# Substitutions in a minibinder against an ImmA/IrrE family metallo-endopeptidase

The starting design was a 65-residue helical minibinder, modelled with its first helix lying across strands and loops of an ImmA/IrrE family metallo-endopeptidase from Rothia terrae. Nothing was assayed: all structures and effects on binding are a model's predictions.

Target sequence, possibly one domain of the protein: MHLNHKPYEPHIDADNKGIHIIYKDPGANRLGLYIGKINGTPTILLKPGMSARIERCVLAHEIVHAEHDDQPTPDPVWHAKRENRCDRIAADRLIDTEKLQQVVAQYDDPGQWANELDVTGWILDAWLTANRGVLASAA

Starting design: MRKINKEDLLIFVGILPHTMPGTYVDLKELEKYDPQDPEEIKKVAEAFDLSSEEFEELYDDFLEN

Predicted starting complex, target first:
């Protein structure tokens, strides 16, 4: 598909990749969870009742786990590193760099940047952490 | 004997390793189990170092959420 400027649509991406989505609370204050392959199908749980913005970001994150068939790890350091990687990849898909540069030029508040980009604050933070040199070097 | 839906069981067991790290049950092997057989459910609970009572309590919490 050759659509210019079409935003990343995690539900369409999941469907194209054969990922099954179930709306069920994954527990333990999680909003989403990749639980592995059920009957051979990669399966993601999404907590019911999320706003569309939150769900979009949560699903984008879990799709990255599903793409790598990530298995649970008891090592909290490796867990955190993998979560950060998934946030970075999801953020790269969700945030158009050109649009972010326009938004930063227009607003001085990162909360407003997240609103304009229709992403959660934690996704914007992941992008900024991974790309801080991009904005600084443009000055 | 508790009536256990197979799909719910597989989802629940998929969640457990994220809550109880260090224990893993192969979902492909679990798909072969009869969820209505209490001995097979006991084996699943034991794989997570849970008594049948502890497993049932966690499963009931999962169903309510």
């Amino acid at each position: 598909m050759h659509l210019n400027h079409k935003p990343y649509e995690p539900h369409i991406d999941a469907d194209n990749k054969g990922i099954h989505i179930i709306y069920k609370d994954p527990g333990a204050n999680r909003l989403g969870l990749y639980i592995g392959k059920i009957n051979g199908t990669p399966t993601i749980l999404l907590k019911p009742g999320m706003s569309a913005r939150i769900e979009r970001c949560v699903l984008a994150h879990e799709i990255v786990h599903a793409e790598h068939d990530d298995q649970p790890t008891p090592d909290p350091v490796w867990h955190a590193k993998r979560e950060n990687r998934c946030d970075r990849i999801a953020a790269d898909r969700l945030i158009d760099t050109e649009k972010l540069q326009q938004v930063v030029a227009q607003y001085d508040d990162p909360g407003q940047w997240a609103n304009e980009l229709d992403v959660t604050g934690w996704i914007l933070d992941a992008w900024l952490t991974a790309n801080r040199g991009v904005l600084a070097s443009a000055a | 004997m508790r009536k256990i839906n197979k799909e719910d069981l597989l989802i629940f067991v998929g969640i457990l390793p994220h809550t109880m790290p260090g224990t893993y049950v192969d979902l492909k092997e679990l798909e072969k189990y009869d969820p209505q057989d209490p001995e097979e459910i006991k084996k699943v609970a034991e794989a997570f170092d849970l008594s049948s009572e502890e497993f049932e309590e966690l499963y009931d919490d999962f169903l309510e959420n």

From helix 1, the binder's L10, I11 and I15 covered a hydrophobic patch on the target's strands: L10 met I38, I11 met I22, I35 and L45, and I15 met L33 and L45. Further along, the binder's P17 rested on target P72, H18 lay against L33 and P72 while hydrogen-bonding to the Y34 backbone, and T19 hydrogen-bonded to R30. Outside that helix, binder P21 contacted target P74, binder E31 bonded to the backbone of target N39, and binder F62 leaned on target K24.

Each substitution below was made in the binder, and each mutant was compared with the working design, meaning the best one up to that point.

## L10Y, G22F and L27F

The mutant combining L10Y, G22F and L27F ranked far worse than the start. L10 had lain against target I38, while loop residue G22 had grazed P74 and L27, in helix 2, had skimmed I35, K37 and I38. With aromatic rings at all three positions, the model could not place the binder reliably. Crowding was a plausible cause, though no single substitution could be blamed.

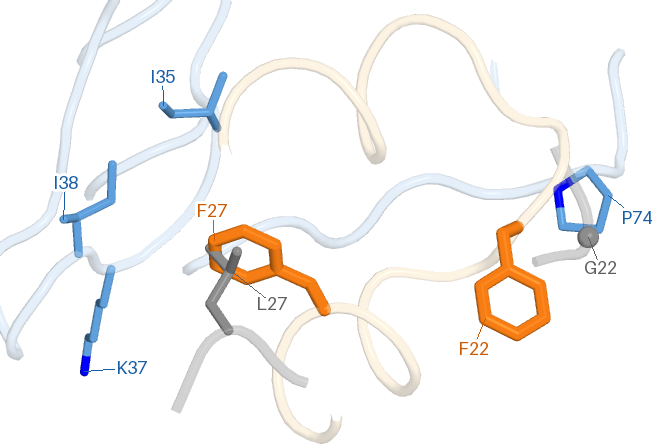
L27F and G22F, overlaid on the earlier pose near target I35, K37, I38 and P74, with old side chains gray, new ones orange and target residues blue. Dashes in these pictures mark polar contacts in a single prediction; the text follows the consensus of the predictions, so the two can differ.

## G22A

G22A alone was predicted to be severely damaging. The glycine had made only glancing contact with target P74, yet adding a methyl group left the complex without a dependable arrangement. The loop may have needed a backbone shape that glycine adopts easily, or lacked room for a side chain. Either would also fit the earlier mutant containing G22F.

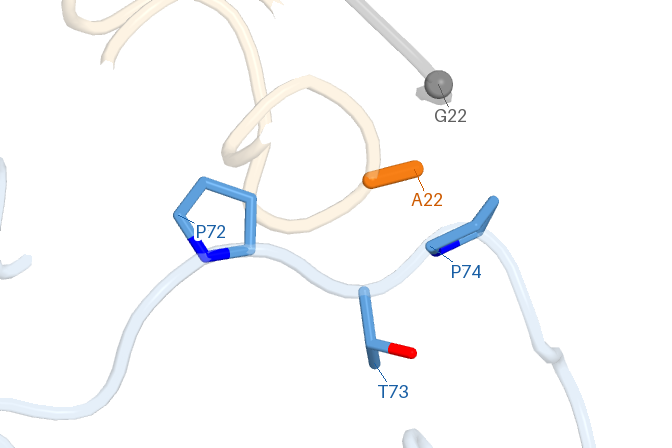
G22A, overlaid on the earlier pose beside target P72, T73 and P74.

## I11T

I11T was expected to hurt binding greatly. The isoleucine had reached from helix 1 to target I22, I35 and L45, and with threonine the binder's position became uncertain. Threonine keeps the branched shape but is shorter and carries a hydroxyl, so it probably covered this hydrophobic patch poorly.

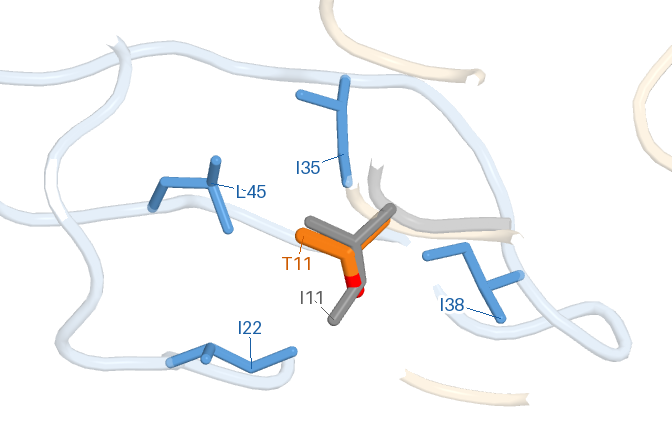
I11T with target I22, I35, I38 and L45.

## F12L

With F12L, the mutant ranked better and became the working design. Neither phenylalanine nor leucine at this helix 1 position touched the target consistently, so the contacts did not explain the gain. Leucine may have suited the binder's own fold better.

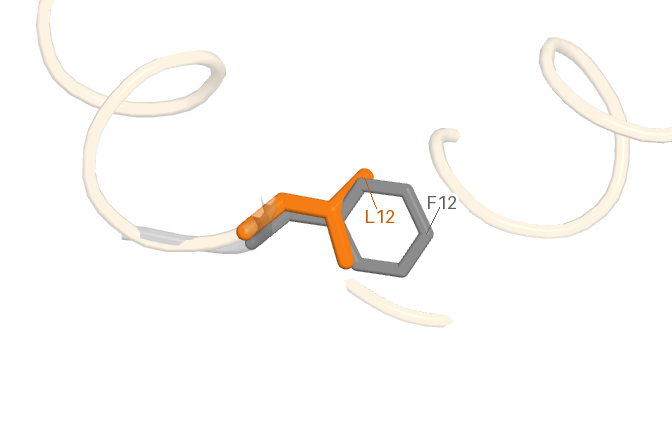
F12L, with no target residue near enough to be drawn.

## E7L

E7L, made on the F12L background, ranked far worse. The glutamate, early in helix 1, had no lasting contact with the target, yet leucine left the model unsure how the proteins met. No lost contact accounted for this, although removing a charge could have altered how the helix sat within the binder.

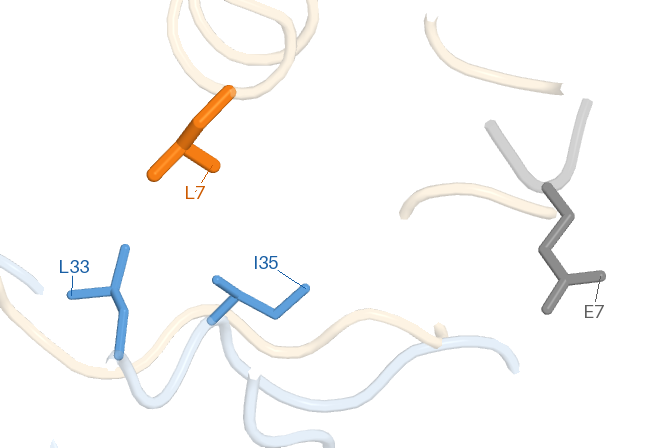
E7L, overlaid on the earlier pose with target L33 and I35.

## T19D, K28E and S51T

Together, T19D, K28E and S51T were predicted to be highly damaging. T19 had hydrogen-bonded to target R30, whereas K28 in helix 2 and S51 in a loop had stayed clear of the interface. The mutant gave no trustworthy complex, so its new contacts could not be read, and the loss could not be assigned to any one substitution.

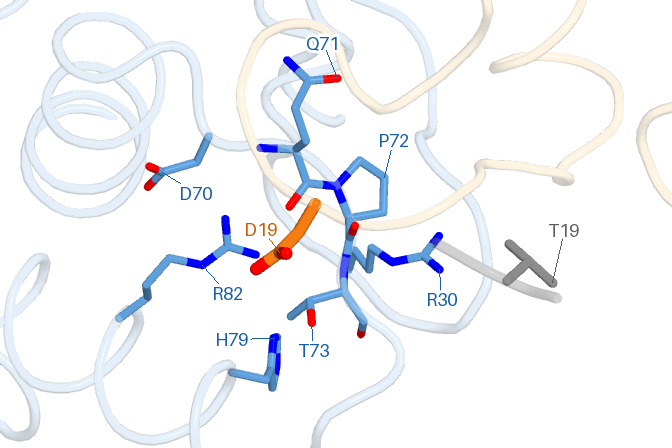
T19D, overlaid on the earlier pose near target R30, D70, Q71 and P72.

## M20Q

M20Q was expected to hurt considerably. M20, in the loop after helix 1, had no regular partner on the target, but the glutamine mutant could not be positioned with confidence. The interface offered no explanation; methionine's nonpolar side chain may have supported the loop from within the binder.

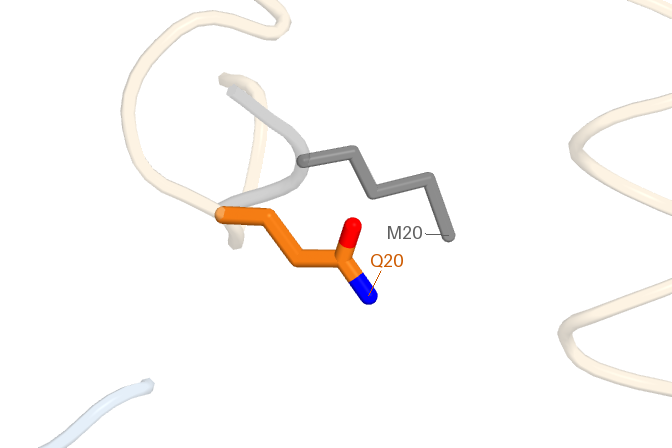
M20Q, with no target residue within drawing range.

## L10T, I15W and P17N

The L10T, I15W and P17N mutant ranked worse than the working design. T10 still met target I38, but W15 exchanged isoleucine's contacts with L33 and L45 for a hydrogen bond to the P26 backbone, and N17 only brushed P72. Elsewhere, binder H18 gained target I35 and binder Y24 engaged Q71 and P72, while binder I11 lost L45. The new contacts apparently did not make up for uncovering part of the hydrophobic patch.

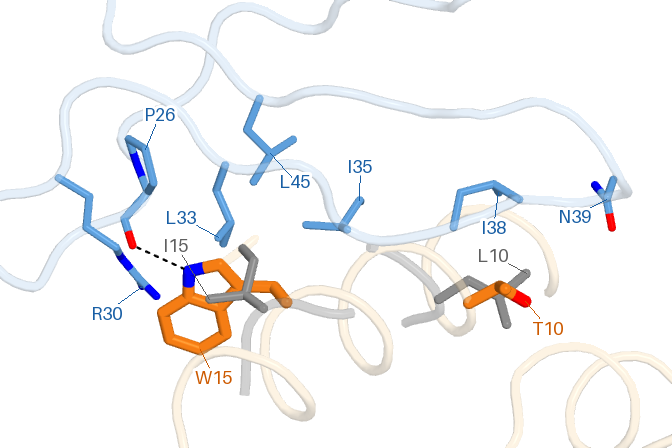
I15W and L10T with target P26, L33, I35, I38 and L45.

## G14A, H18Y and Y24P

G14A, H18Y and Y24P were jointly predicted to be damaging. A14 fitted against target I35 more fully than glycine had. Y18 kept histidine's contacts with L33 and P72, and its main-chain bond to R30, but lacked the hydrogen bond to the Y34 backbone. P24 gave up a faint contact with Q71, and binder T19 lost its bond to R30. The polar losses may have outweighed alanine's added packing.

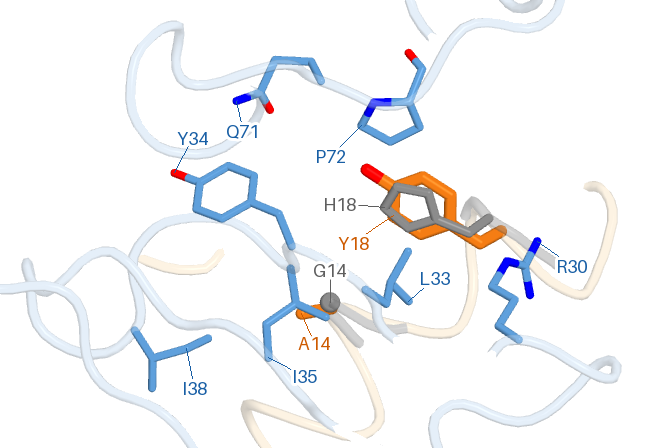
H18Y and G14A with target R30, L33, Y34, I35 and P72.

## I15Y, E31R and F62E

Combining I15Y, E31R and F62E gave a mutant that ranked far worse. The original residues had held separate parts of the target: I15 at L33 and L45, E31 at N39, and F62 at K24. No convincing complex emerged after the change. A bulky ring, a reversed charge and the loss of an aromatic surface could each have contributed.

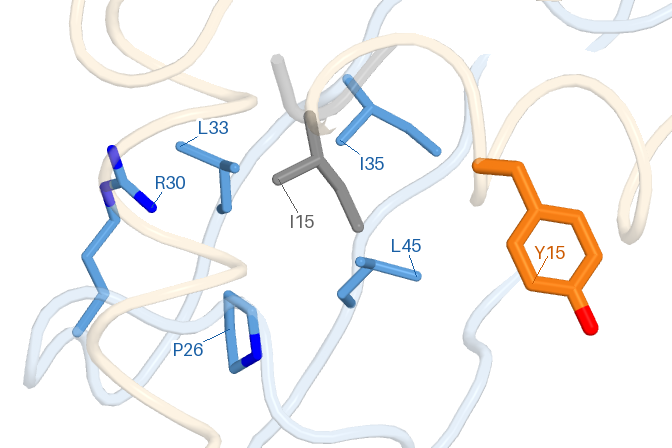
I15Y, overlaid on the earlier pose among target P26, R30, L33, I35 and L45.

## H18F, E31Q and L63A

H18F with E31Q and L63A was expected to hurt binding badly. F18 stayed against target L33 and P72 but lost the hydrogen bonds to Y34 and R30. Q31 bonded to the backbones of K37 and N39, though it no longer nestled against N39, and position 63 remained at the fringe of K24. Phenylalanine's side chain cannot donate a hydrogen bond, which made H18F a reasonable suspect, but it was not isolated.

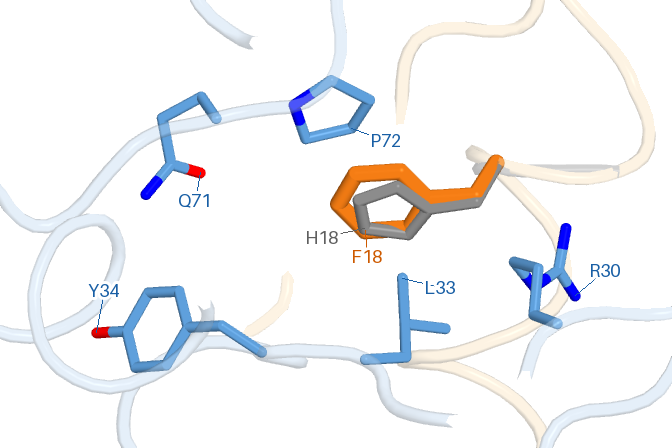
H18F with target R30, L33, Y34, Q71 and P72.

## I15L, P17L and E31M

The set I15L, P17L and E31M was predicted to be very damaging. I15 had contacted target L33 and L45, P17 had rested on P72, and E31 had bonded to N39; the mutant had no reliable binding mode. All the replacements were nonpolar, but leucine differs in shape from isoleucine and proline, and methionine is a poor substitute for glutamate's hydrogen bonding. Their separate effects remained unknown.

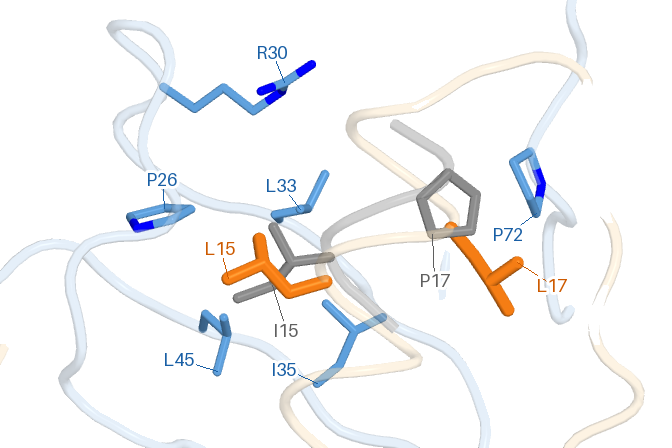
I15L and P17L, overlaid with the original side chains, beside target L33, I35, L45 and P72.

## P17K, T19D and L58K

The mutant carrying P17K, T19D and L58K ranked far better and became the working design, retaining F12L. D19 formed a salt bridge with target R30 where threonine had made a hydrogen bond. K17 only skirted Q71 and P72, while binder P21 extended its contact to P72 and T73. Position 58, in helix 4, remained off the interface. Binder I15 lost L33, and H18 lost its main-chain bond to R30.

Pairing a carboxylate with arginine was an attractive explanation, as was removing a proline from helix 1, but neither was tested alone. T19D had also appeared in the much poorer mutant with K28E and S51T, so the accompanying substitutions evidently mattered.

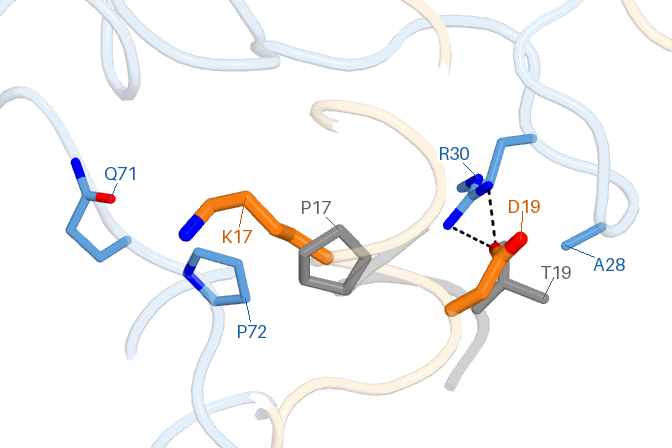
T19D and P17K with target A28, R30, Q71 and P72.

## L10W, I11F and P21V

Against this new working design, L10W, I11F and P21V together ranked far worse. W10 reached target N39 as well as I38, and V21 preserved proline's contacts with P72, T73 and P74. F11 kept I22, I35 and I38 but lost L45, and binder F62 lost a main-chain hydrogen bond to K24. The larger rings may have kept helix 1 from seating closely, although valine could also have loosened the loop.

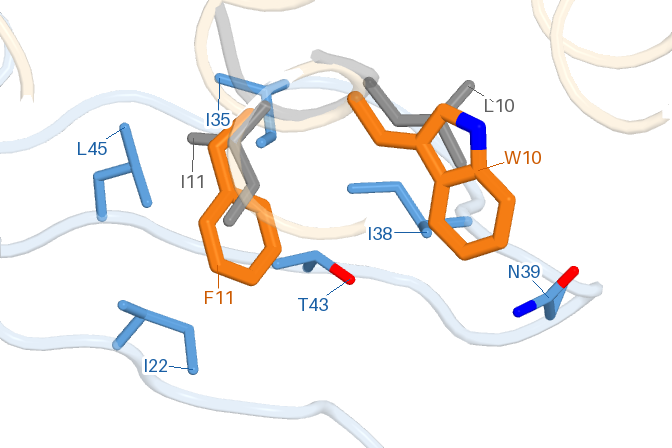
I11F and L10W with target I22, I35, I38, N39 and L45.

## I15E

On its own, I15E was predicted to be strongly damaging. Isoleucine had lain against target L45, and glutamate left the binder without a well-defined placement. A carboxylate on that hydrophobic surface would probably shed water without finding a compensating partner.

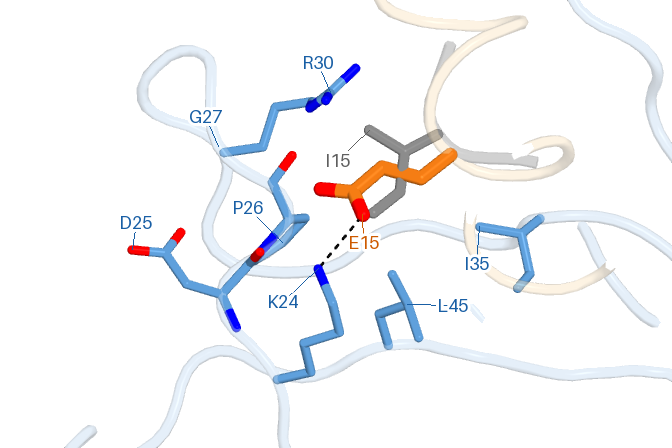
I15E with target K24, D25, P26, R30, I35 and L45.

## D61E

D61E was predicted to be tolerated, ranking about level with the working design, and was not carried forward. Neither acid engaged the target persistently from this helix 4 position, consistent with a swap that kept the charge and added only a methylene.

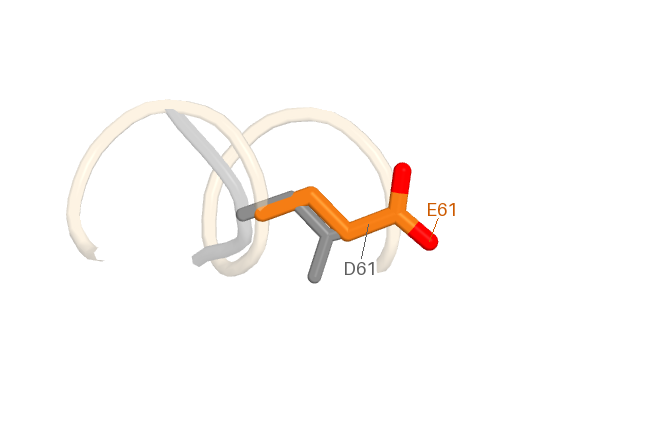
D61E, with no target residue close enough to appear.

## H18Y

H18Y alone was expected to hurt. Like histidine, tyrosine lay against target L33 and P72 and, this time, hydrogen-bonded to the Y34 backbone. Binder P21, however, lost contact with P72. Since keeping the Y34 bond was not sufficient, histidine's smaller ring may also have mattered, a reading consistent with the earlier tyrosine and phenylalanine mutants.

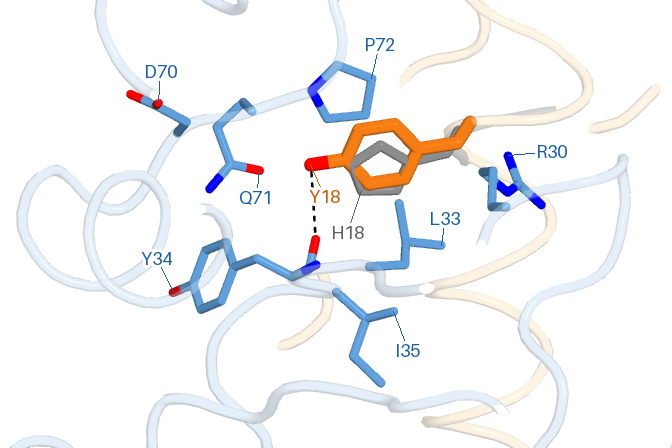
H18Y with target R30, L33, Y34, I35 and P72.

## The final design and the target's preferences

The best design carried F12L, P17K, T19D and L58K. It ranked far better than the start, and its interface was predicted with confidence.

Final design: MRKINKEDLLILVGILKHDMPGTYVDLKELEKYDPQDPEEIKKVAEAFDLSSEEFEEKYDDFLEN

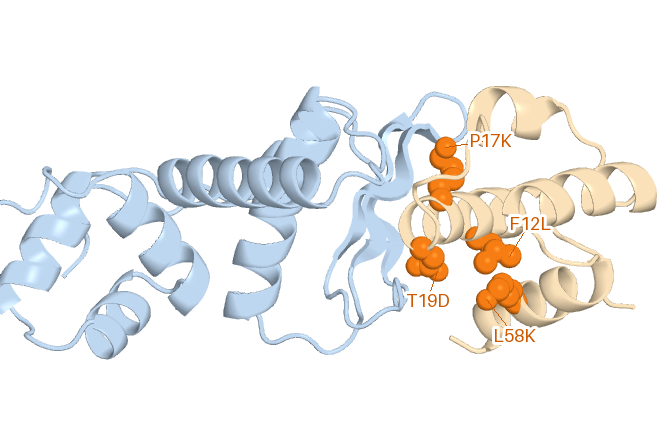
The whole final complex, with the target pale blue, the binder pale orange and the side chains that differ from the start as orange spheres.

On the target's hydrophobic patch of I22, I35, I38 and L45, the predictions favored aliphatic side chains: leucine at binder position 10 and isoleucine at 11 and 15. Threonine at 11 and glutamate at 15 each ranked far worse alone, and every mutant with an aromatic residue at these positions ranked lower, though always with other substitutions present.

Beside that patch, they favored histidine at binder 18, lying against target L33 and P72 and bonded to the Y34 backbone. The best combination placed aspartate at 19 opposite target R30, along with lysines at 17 and 58, and kept proline at 21 against the target's P72–P74 loop. At the edges, binder E31 held target N39, while binder F62 and the N65 backbone held K24, though none was varied alone.

Away from the main contacts, the predictions favored leucine over phenylalanine at binder 12 and keeping E7, M20 and G22. The substitutions to avoid were those that put polar groups or extra bulk on the hydrophobic patch, enlarged the ring at 18, or disturbed the loop after helix 1.